# Editing a minibinder against a pentapeptide repeat protein

The target is a pentapeptide repeat-containing protein from Pseudomonadota.

Target sequence: MQIDSQTYIAKLVAPSNWEECVYRYCTFERFNEDGLHVTSAFLDCRFESCDLYWALFNTAVLVGVGFKNCVFRGCSFSGCCFVECRFDGCSFENDNLGGPCRFDETRWYGCAQSQSQGLDHVWVPPLAIDEPIDLRR

Starting binder: SGDEERDERRFRLGTGALLQLAARFGLEDEFLEVVENRSDDIEEFLDEVEDVLEDAVDELRRRTDDPDDIERHIRIIRRAFESLAEQLRRLAQ

Predicted complex (target, then binder):
């Protein structure tokens, strides 16, 4: 099922299913959720001010996705593919048991980060700096 | 058939979610063995999966004494199991 150009806002307008969909040009705002199964594909989407605990992005595909001011607590991104994604003001933190976010077999292509924490030791982007990749190249 | 391919994908996604949960407690190998040697009887398979998840809950209780924290994590694990169980039981009809 493909879903285009929706704005989802916690406690007001929730997505009907985080799984098995294709979201394009969608925005997801202020979700504070436990244990989401995020197995959809996200194309040119934005996640803003979300705080996710033990979310399972199991083999999700994310292309052109922007994450702004999000917190990921003990989330798993195992097998995920991030293509031209950006992380601005994001934190990847431990769960309440001291368990970190996991990135086993996660693939990164053309991604960038700024003002974010918890990613530097996990991926080696083409420009491993805090500033976004220069898109004019 | 398209129904069979979609059901196989859902099985892989559902077991993948449980694998990630088992891995947090060092039980990924135990879980993979259950999946690799799974019974054709869905209820037997689900019993074997549940046994691994019980071991995960035992490990959870060793890592925290906070009852609210324990319940939070058990709820997440149970939801993942119930999602897989629902999908497999639907196929058994």
């Amino acid at each position: 099922m493909q879903i285009d150009s929706q704005t989802y806002i916690a406690k007001l307008v929730a997505p009907s299913n985080w799984e098995e969909c294709v979201y394009r040009y969608c925005t997801f705002e202020r979700f504070n959720e436990d244990g989401l199964h995020v197995t959809s594909a996200f194309l040119d989407c934005r996640f803003e001010s979300c705080d996710l605990y033990w979310a399972l992005f199991n083999t999700a595909v994310l292309v052109g996705v922007g994450f702004k001011n999000c917190v990921f607590r003990g989330c798993s991104f195992s097998g995920c593919c991030f293509v031209e994604c950006r992380f601005d003001g994001c934190s990847f933190e431990n769960d309440n048991l001291g368990g970190p976010c996991r990135f086993d077999e996660t693939r990164w292509y053309g991604c960038a980060q700024s003002q974010s924490q918890g990613l530097d030791h996990v991926w080696v982007p083409p420009l491993a700096i805090d500033e976004p990749i220069d898109l004019r190249r | 058939s398209g129904d069979e391919e979609r059901d196989e994908r859902r099985f892989r996604l559902g077991t993948g979610a449980l694998l990630q949960l088992a891995a947090r407690f060092g039980l990924e190998d135990e879980f993979l063995e259950v999946v690799e040697n799974r019974s054709d009887d869905i209820e037997e398979f689900l019993d074997e999966v549940e046994d691994v998840l019980e071991d995960a809950v035992d490990e959870l209780r060793r890592r925290t004494d906070d009852p609210d924290d324990i319940e939070r994590h058990i709820r997440i694990i149970r939801r993942a199991f119930e999602s897989l169980a629902e999908q497999l039981r639907r196929l058994a009809q």

All structures and binding effects here are computed, not measured, and reflect how a structure prediction model judges the interface.

## 1. Position 13

What does L to R at binder position 13 do?

Result: The predicted effect is neutral, and the starting design remains the baseline. In helix 1, R13 packs against target T39 as leucine did and adds a salt bridge to target E20. Binder R10 already pairs with E20, so another positive charge may add little.

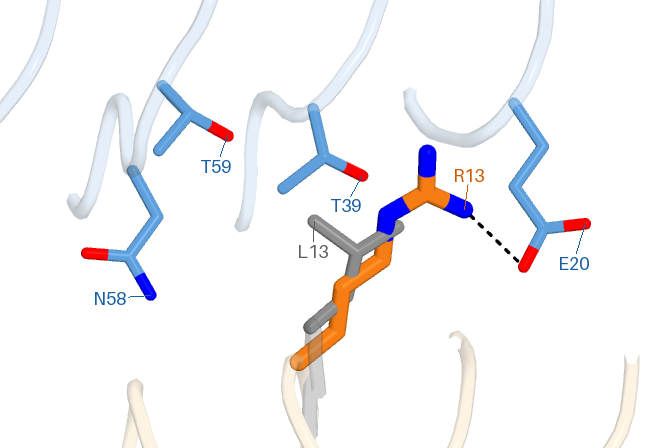
L to R at position 13 near target E20 and T39, with the old side chain gray, the new one orange and target residues blue. These views use one predicted model apiece and draw its polar contacts as dashes; the text follows the consensus of the predictions, so the two can differ.

## 2. Position 69

How does the binder fare with D to A at position 69?

Result: It scores below the baseline. D69, in helix 4, packs against target N96 and hydrogen-bonds to it. Alanine hardly reaches N96 and has no polar group, which probably explains the loss.

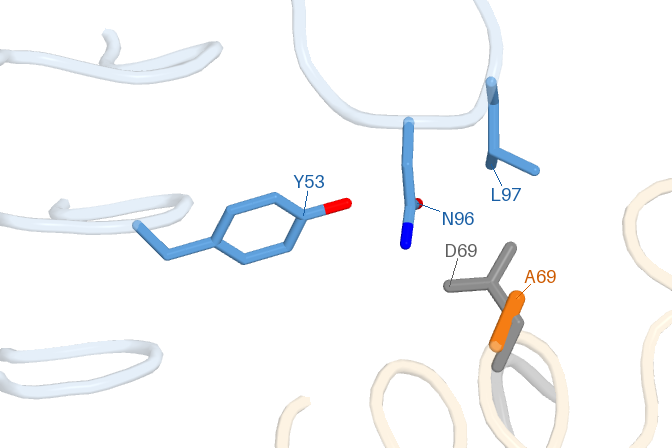
D to A at position 69, with target N96 and L97.

## 3. Positions 21, 25 and 73

What follows from L to K at position 21, F to A at 25 and H to F at 73?

Result: The predicted effect is strongly negative, and the model cannot place the binder reliably. All three original residues pack against target W54, and binder F25 and H73 also cover target L97. Adding charge, removing a ring and losing the hydrogen bond to target Y53 could each hurt.

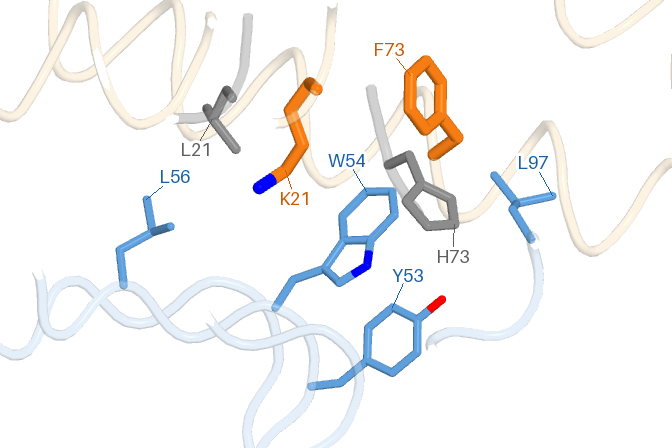
H to F at position 73 and L to K at 21, with target Y53, W54 and L97.

## 4. Positions 73, 79 and 80

How do H to Y at position 73, R to V at 79 and A to E at 80 perform together?

Result: The candidate comes out far behind in the prediction, with an uncertain binding mode. Along helix 4, it enlarges the ring beside target Y53 and W54, removes the arginine that hydrogen-bonds to target D34's backbone, and introduces charge near target H37. Their effects cannot be separated here.

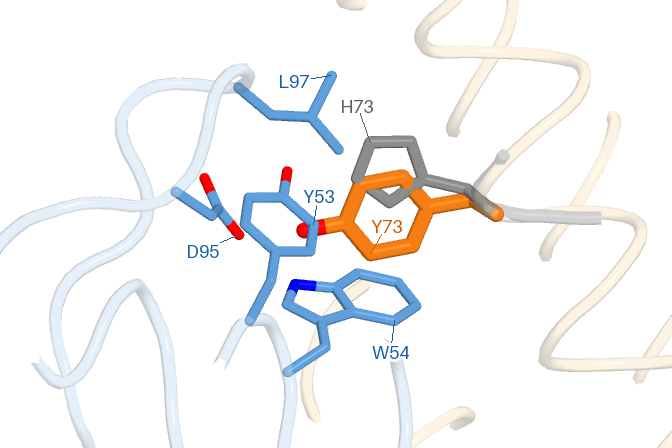
H to Y at position 73, laid onto the baseline's pose, with target Y53 and W54.

## 5. Positions 10, 21 and 76

What about R to H at position 10, L to W at 21 and I to D at 76?

Result: This set scores far below the baseline and yields no dependable pose. Binder I76 normally rests against target D34, G35, Y53 and W54, where an aspartate could be both buried and repelled. Weaker pairing with target E20 at position 10 and extra bulk at 21 may also contribute.

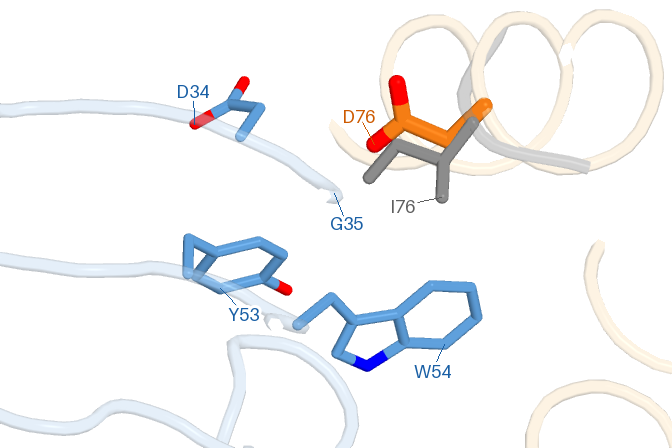
I to D at position 76, laid onto the baseline's pose, with target D34, Y53 and W54.

## 6. Positions 17, 64 and 69

What is the effect of A to E at position 17, T to L at 64 and D to L at 69?

Result: These edits are expected to reduce affinity. Binder E17 gains a hydrogen bond to target H37 and packing on H37, L56 and N58, while L64, in a binder loop, touches target N96 as well as L97. However, L69 cannot hydrogen-bond to N96, and binder H73 loses contact with L97 as binder R63 gains it. The missing N96 bond is a plausible cost, as in candidate 2.

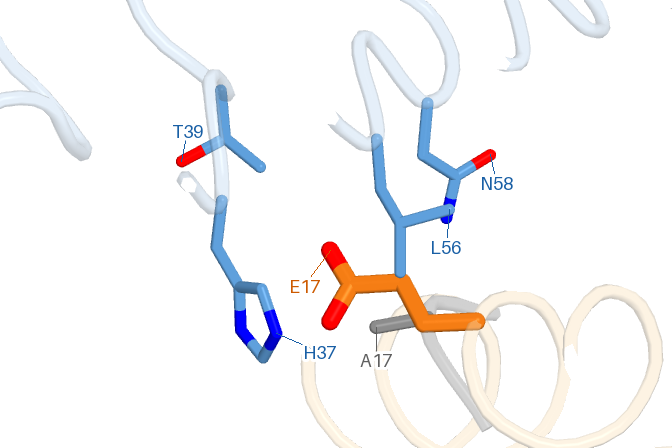
A to E at position 17, with target H37, L56 and N58.

## 7. Positions 10, 24 and 77

Where do R to W at position 10, R to M at 24 and I to L at 77 leave the design?

Result: It falls far behind in the prediction. Binder W10 and M24 pack against target E20 and W54 respectively, but the salt bridges to E20 and D95 vanish, along with the hydrogen bond to target G74's backbone. Those losses seem likelier causes than position 77, which only grazed W54.

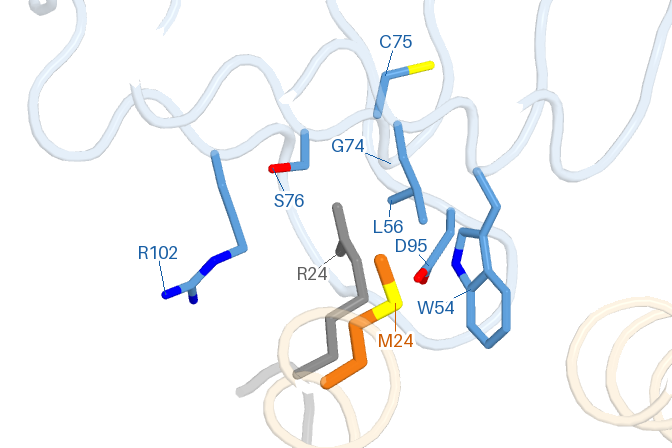
R to M at position 24, with target W54, G74 and D95.

## 8. Positions 17, 69 and 77

What comes of A to Y at position 17, D to E at 69 and I to L at 77?

Result: The predicted effect is positive, and all three edits enter the baseline. Where alanine scarcely reached the target, Y17 packs against target H37 and L56 and hydrogen-bonds to G35's backbone. Binder E69 preserves the bond to target N96, and L77 makes no lasting contact. Tyrosine's reach is a plausible source of the gain, though no edit is tested alone.

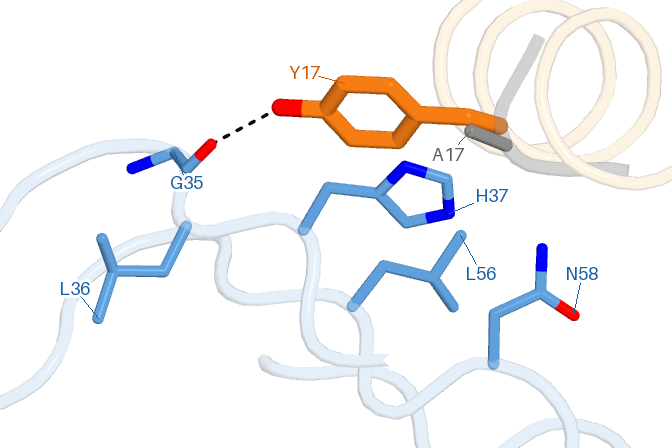
A to Y at position 17, with target G35, H37 and L56.

## 9. Position 24

What does R to H at position 24 do?

Result: It scores below the baseline. Binder R24 lies against target W54 and G74, hydrogen-bonds to the G74 and P100 backbones, and forms a salt bridge with D95. Histidine keeps only the W54 packing, presumably because it is shorter and mostly uncharged.

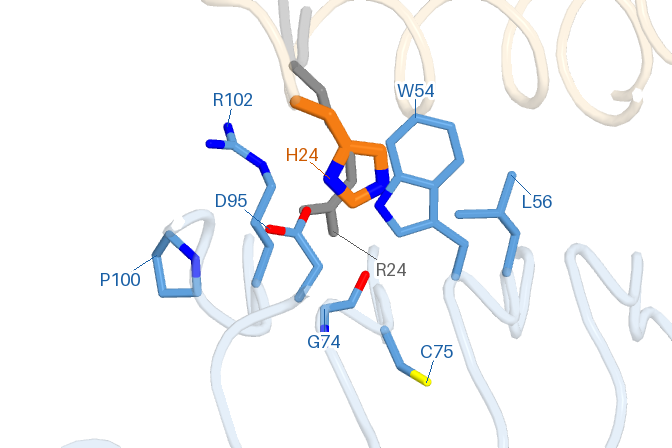
R to H at position 24, with target W54, G74, D95 and P100.

## 10. Positions 21, 24 and 72

How do L to F at position 21, R to Q at 24 and R to M at 72 fare?

Result: The predicted effect is strongly negative, with no trustworthy placement. The edits remove the charges that pair binder R24 with target D95 and binder R72 with target D34, while adding bulk beside target W54. Losing both anchors may be too much.

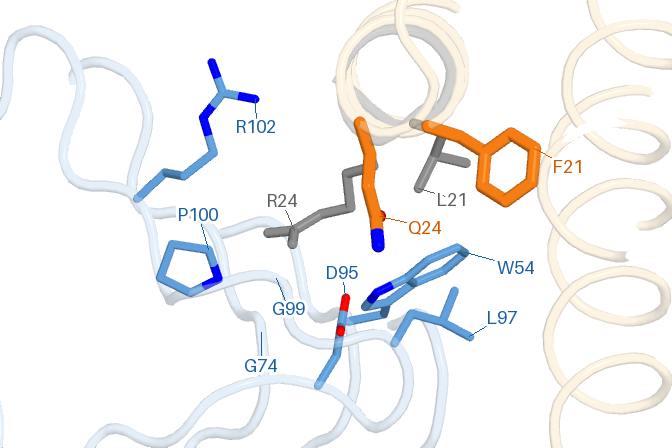
R to Q at position 24 and L to F at 21, laid onto the baseline's pose, with target W54 and D95.

## 11. Position 73

What happens with H to W at position 73?

Result: The edit is expected to reduce affinity sharply. Binder W73 still packs against target Y53, W54 and L97 and now reaches D95, but it hydrogen-bonds to N96 instead of Y53. The binder shifts, and its Y17 trades the bond to target G35 for one to T39. The larger ring may not fit the original arrangement.

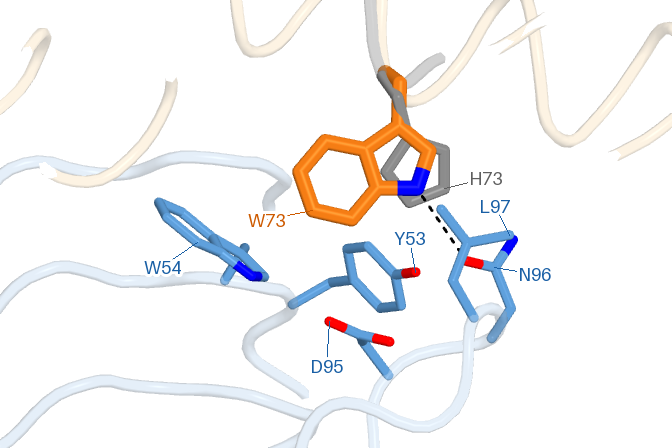
H to W at position 73, with target Y53, W54, N96 and L97.

## 12. Position 73

And H to Y at position 73, on its own?

Result: It scores far below the baseline. Tyrosine retains histidine's packing and its hydrogen bond to target Y53, so local contacts do not explain the drop. Elsewhere, binder Q20 loses its bond to target S76 and binder L60 leaves target L97, possibly reflecting a disturbed fit.

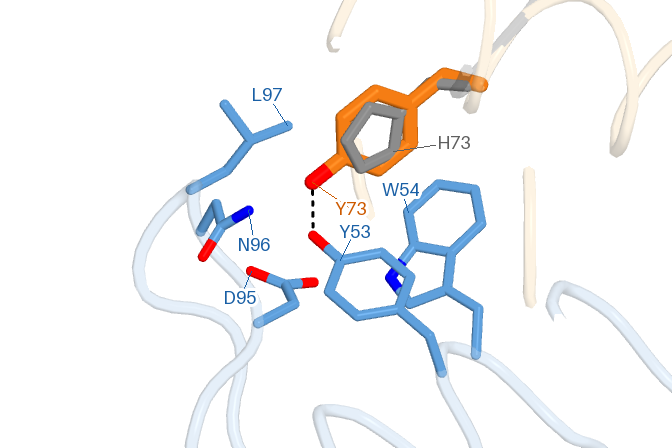
H to Y at position 73, with target Y53, W54 and L97.

## 13. Position 16

What does G to N at position 16 bring?

Result: This candidate comes out ahead in the prediction and becomes the baseline. Glycine, in helix 1, only brushes target L56 and N58. Asparagine packs against N58 and hydrogen-bonds to both N58 and target S78. Its small amide appears well matched to these polar strand residues.

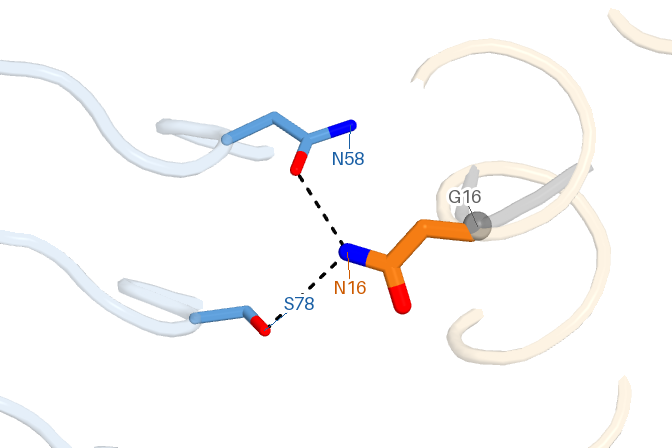
G to N at position 16, with target N58 and S78.

## 14. Positions 10, 21 and 73

What follows from R to L at position 10, L to M at 21 and H to L at 73?

Result: The design scores far below the baseline, and its pose is unresolved. Leucines can supply neither binder R10's salt bridge to target E20 nor binder H73's hydrogen bond to target Y53. Methionine changes the shape presented to target W54. No single edit can be blamed.

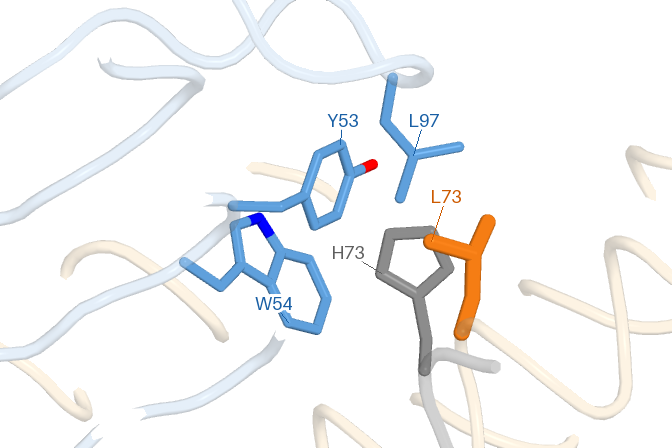
H to L at position 73, with target Y53, W54 and L97.

## 15. Position 25

How does F to H at position 25 perform?

Result: The predicted effect is strongly negative. Binder F25 packs against target W54 and L97, whereas histidine holds no steady contact, and binder L60 also loses L97. A smaller, polar ring seems poorly suited to this hydrophobic patch.

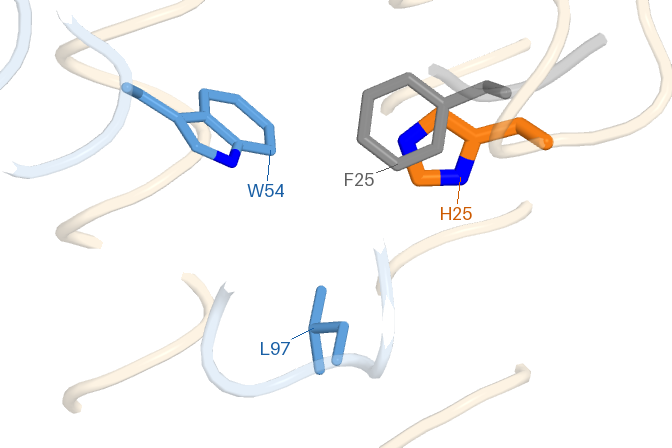
F to H at position 25, with target W54 and L97.

## 16. Position 60

What about L to F at position 60?

Result: The candidate comes out far behind in the prediction. In helix 3, phenylalanine touches target L97 as leucine did, but the binder moves. Binder R9 and R12 gain salt bridges to target E105, while binder R10 loses its bridge to target E20 and binder L13 leaves target T39. The added bulk may force this rearrangement.

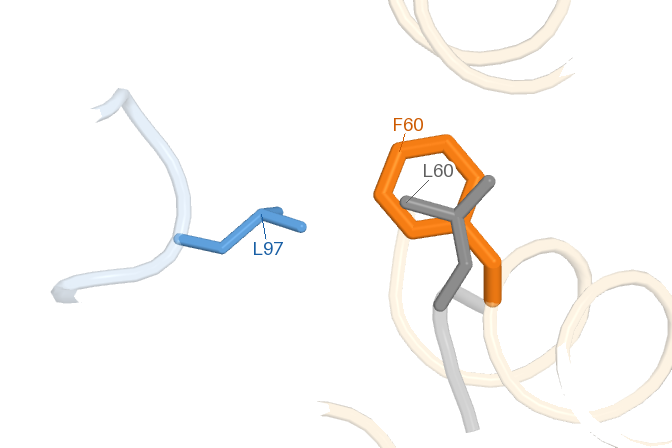
L to F at position 60, with target L97.

## 17. Position 24

What is the effect of R to E at position 24?

Result: Affinity is expected to fall steeply. Glutamate puts a negative charge beside target D95 and loses arginine's W54 packing and bonds to the target backbone at G74, C75 and P100. Binder N16 also loses its bond to target S78. Repulsion may explain why this costs more than histidine did.

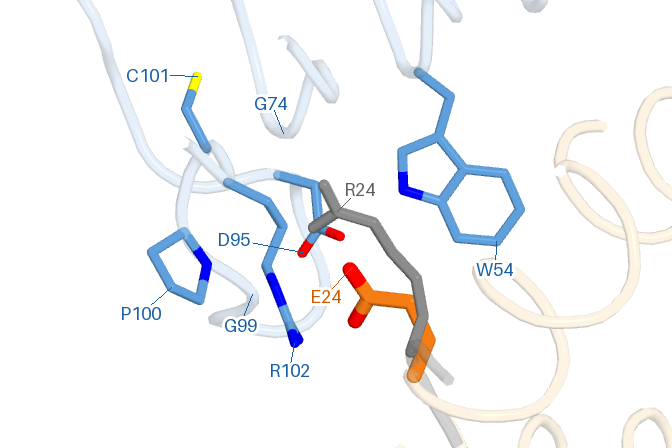
R to E at position 24, with target W54, G74, D95 and P100.

## 18. Positions 16, 21 and 24

How do N to R at position 16, L to N at 21 and R to Q at 24 work together?

Result: They score far below the baseline, and the binder shifts. Binder R16 pairs with target E105 instead of bonding to N58 and S78. Binder N21 loses target W54, and Q24 merely skims it, without arginine's polar contacts. The new salt bridge apparently cannot offset these losses along helix 1.

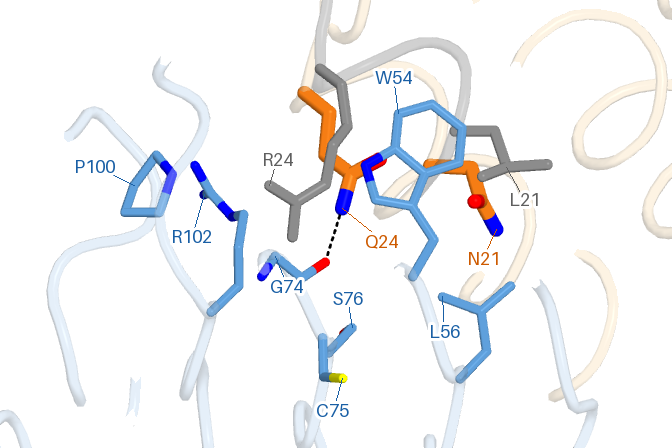
R to Q at position 24 and L to N at 21, with target W54, G74 and P100.

## 19. Positions 6, 72 and 73

What comes of R to V at position 6, R to I at 72 and H to Y at 73?

Result: The predicted effect is strongly negative, and no reliable pose emerges. Binder R6 has no steady target contact to lose, but isoleucine cannot replace R72's salt bridge to target D34. Tyrosine at 73 is already costly alone and could account for much of the drop.

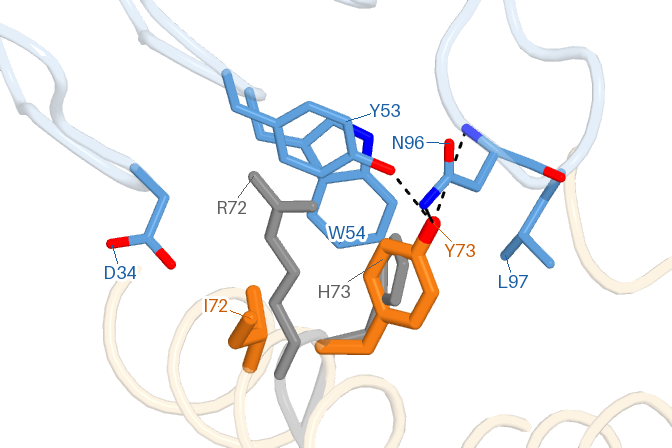
H to Y at position 73 and R to I at 72, with target D34, Y53 and W54.

## The final design

Candidate 13 is the best overall, carrying G to N at position 16, A to Y at 17, D to E at 69 and I to L at 77. It scores far above the starting design, with a confidently predicted interface.

Final binder: SGDEERDERRFRLGTNYLLQLAARFGLEDEFLEVVENRSDDIEEFLDEVEDVLEDAVDELRRRTDDPDEIERHIRILRRAFESLAEQLRRLAQ

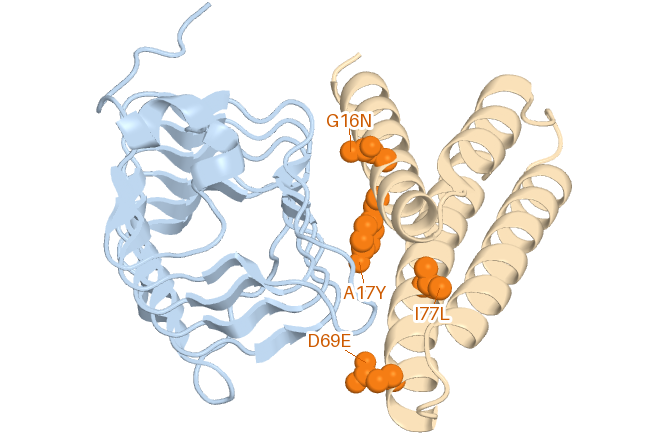
The final complex, with the target pale blue, the binder pale orange and side chains that differ from the start as orange spheres.

## What this target wants

The predictions favor close-fitting hydrophobic cover for target W54 and L97, supplied by binder L21, F25, L60 and I76. They also favor histidine at binder position 73, packing there while hydrogen-bonding to target Y53.

Around that patch, the favored designs keep arginine at binder position 24, where its length and charge reach target D95 and nearby backbone. Binder R10 and R72 pair with target E20 and D34, although they are only replaced alongside other edits. Position 69 appears to need a hydrogen-bonding partner for target N96, such as aspartate or glutamate.

The predicted gains come with filling underused space on helix 1: asparagine at 16 for target N58 and S78 and, less certainly, tyrosine at 17 for target G35, H37 and L56.

The predictions argue against larger rings at binder positions 60 and 73, a polar ring at 25, and shorter or acidic side chains at 24. New contacts count for little when they come at the expense of established ones.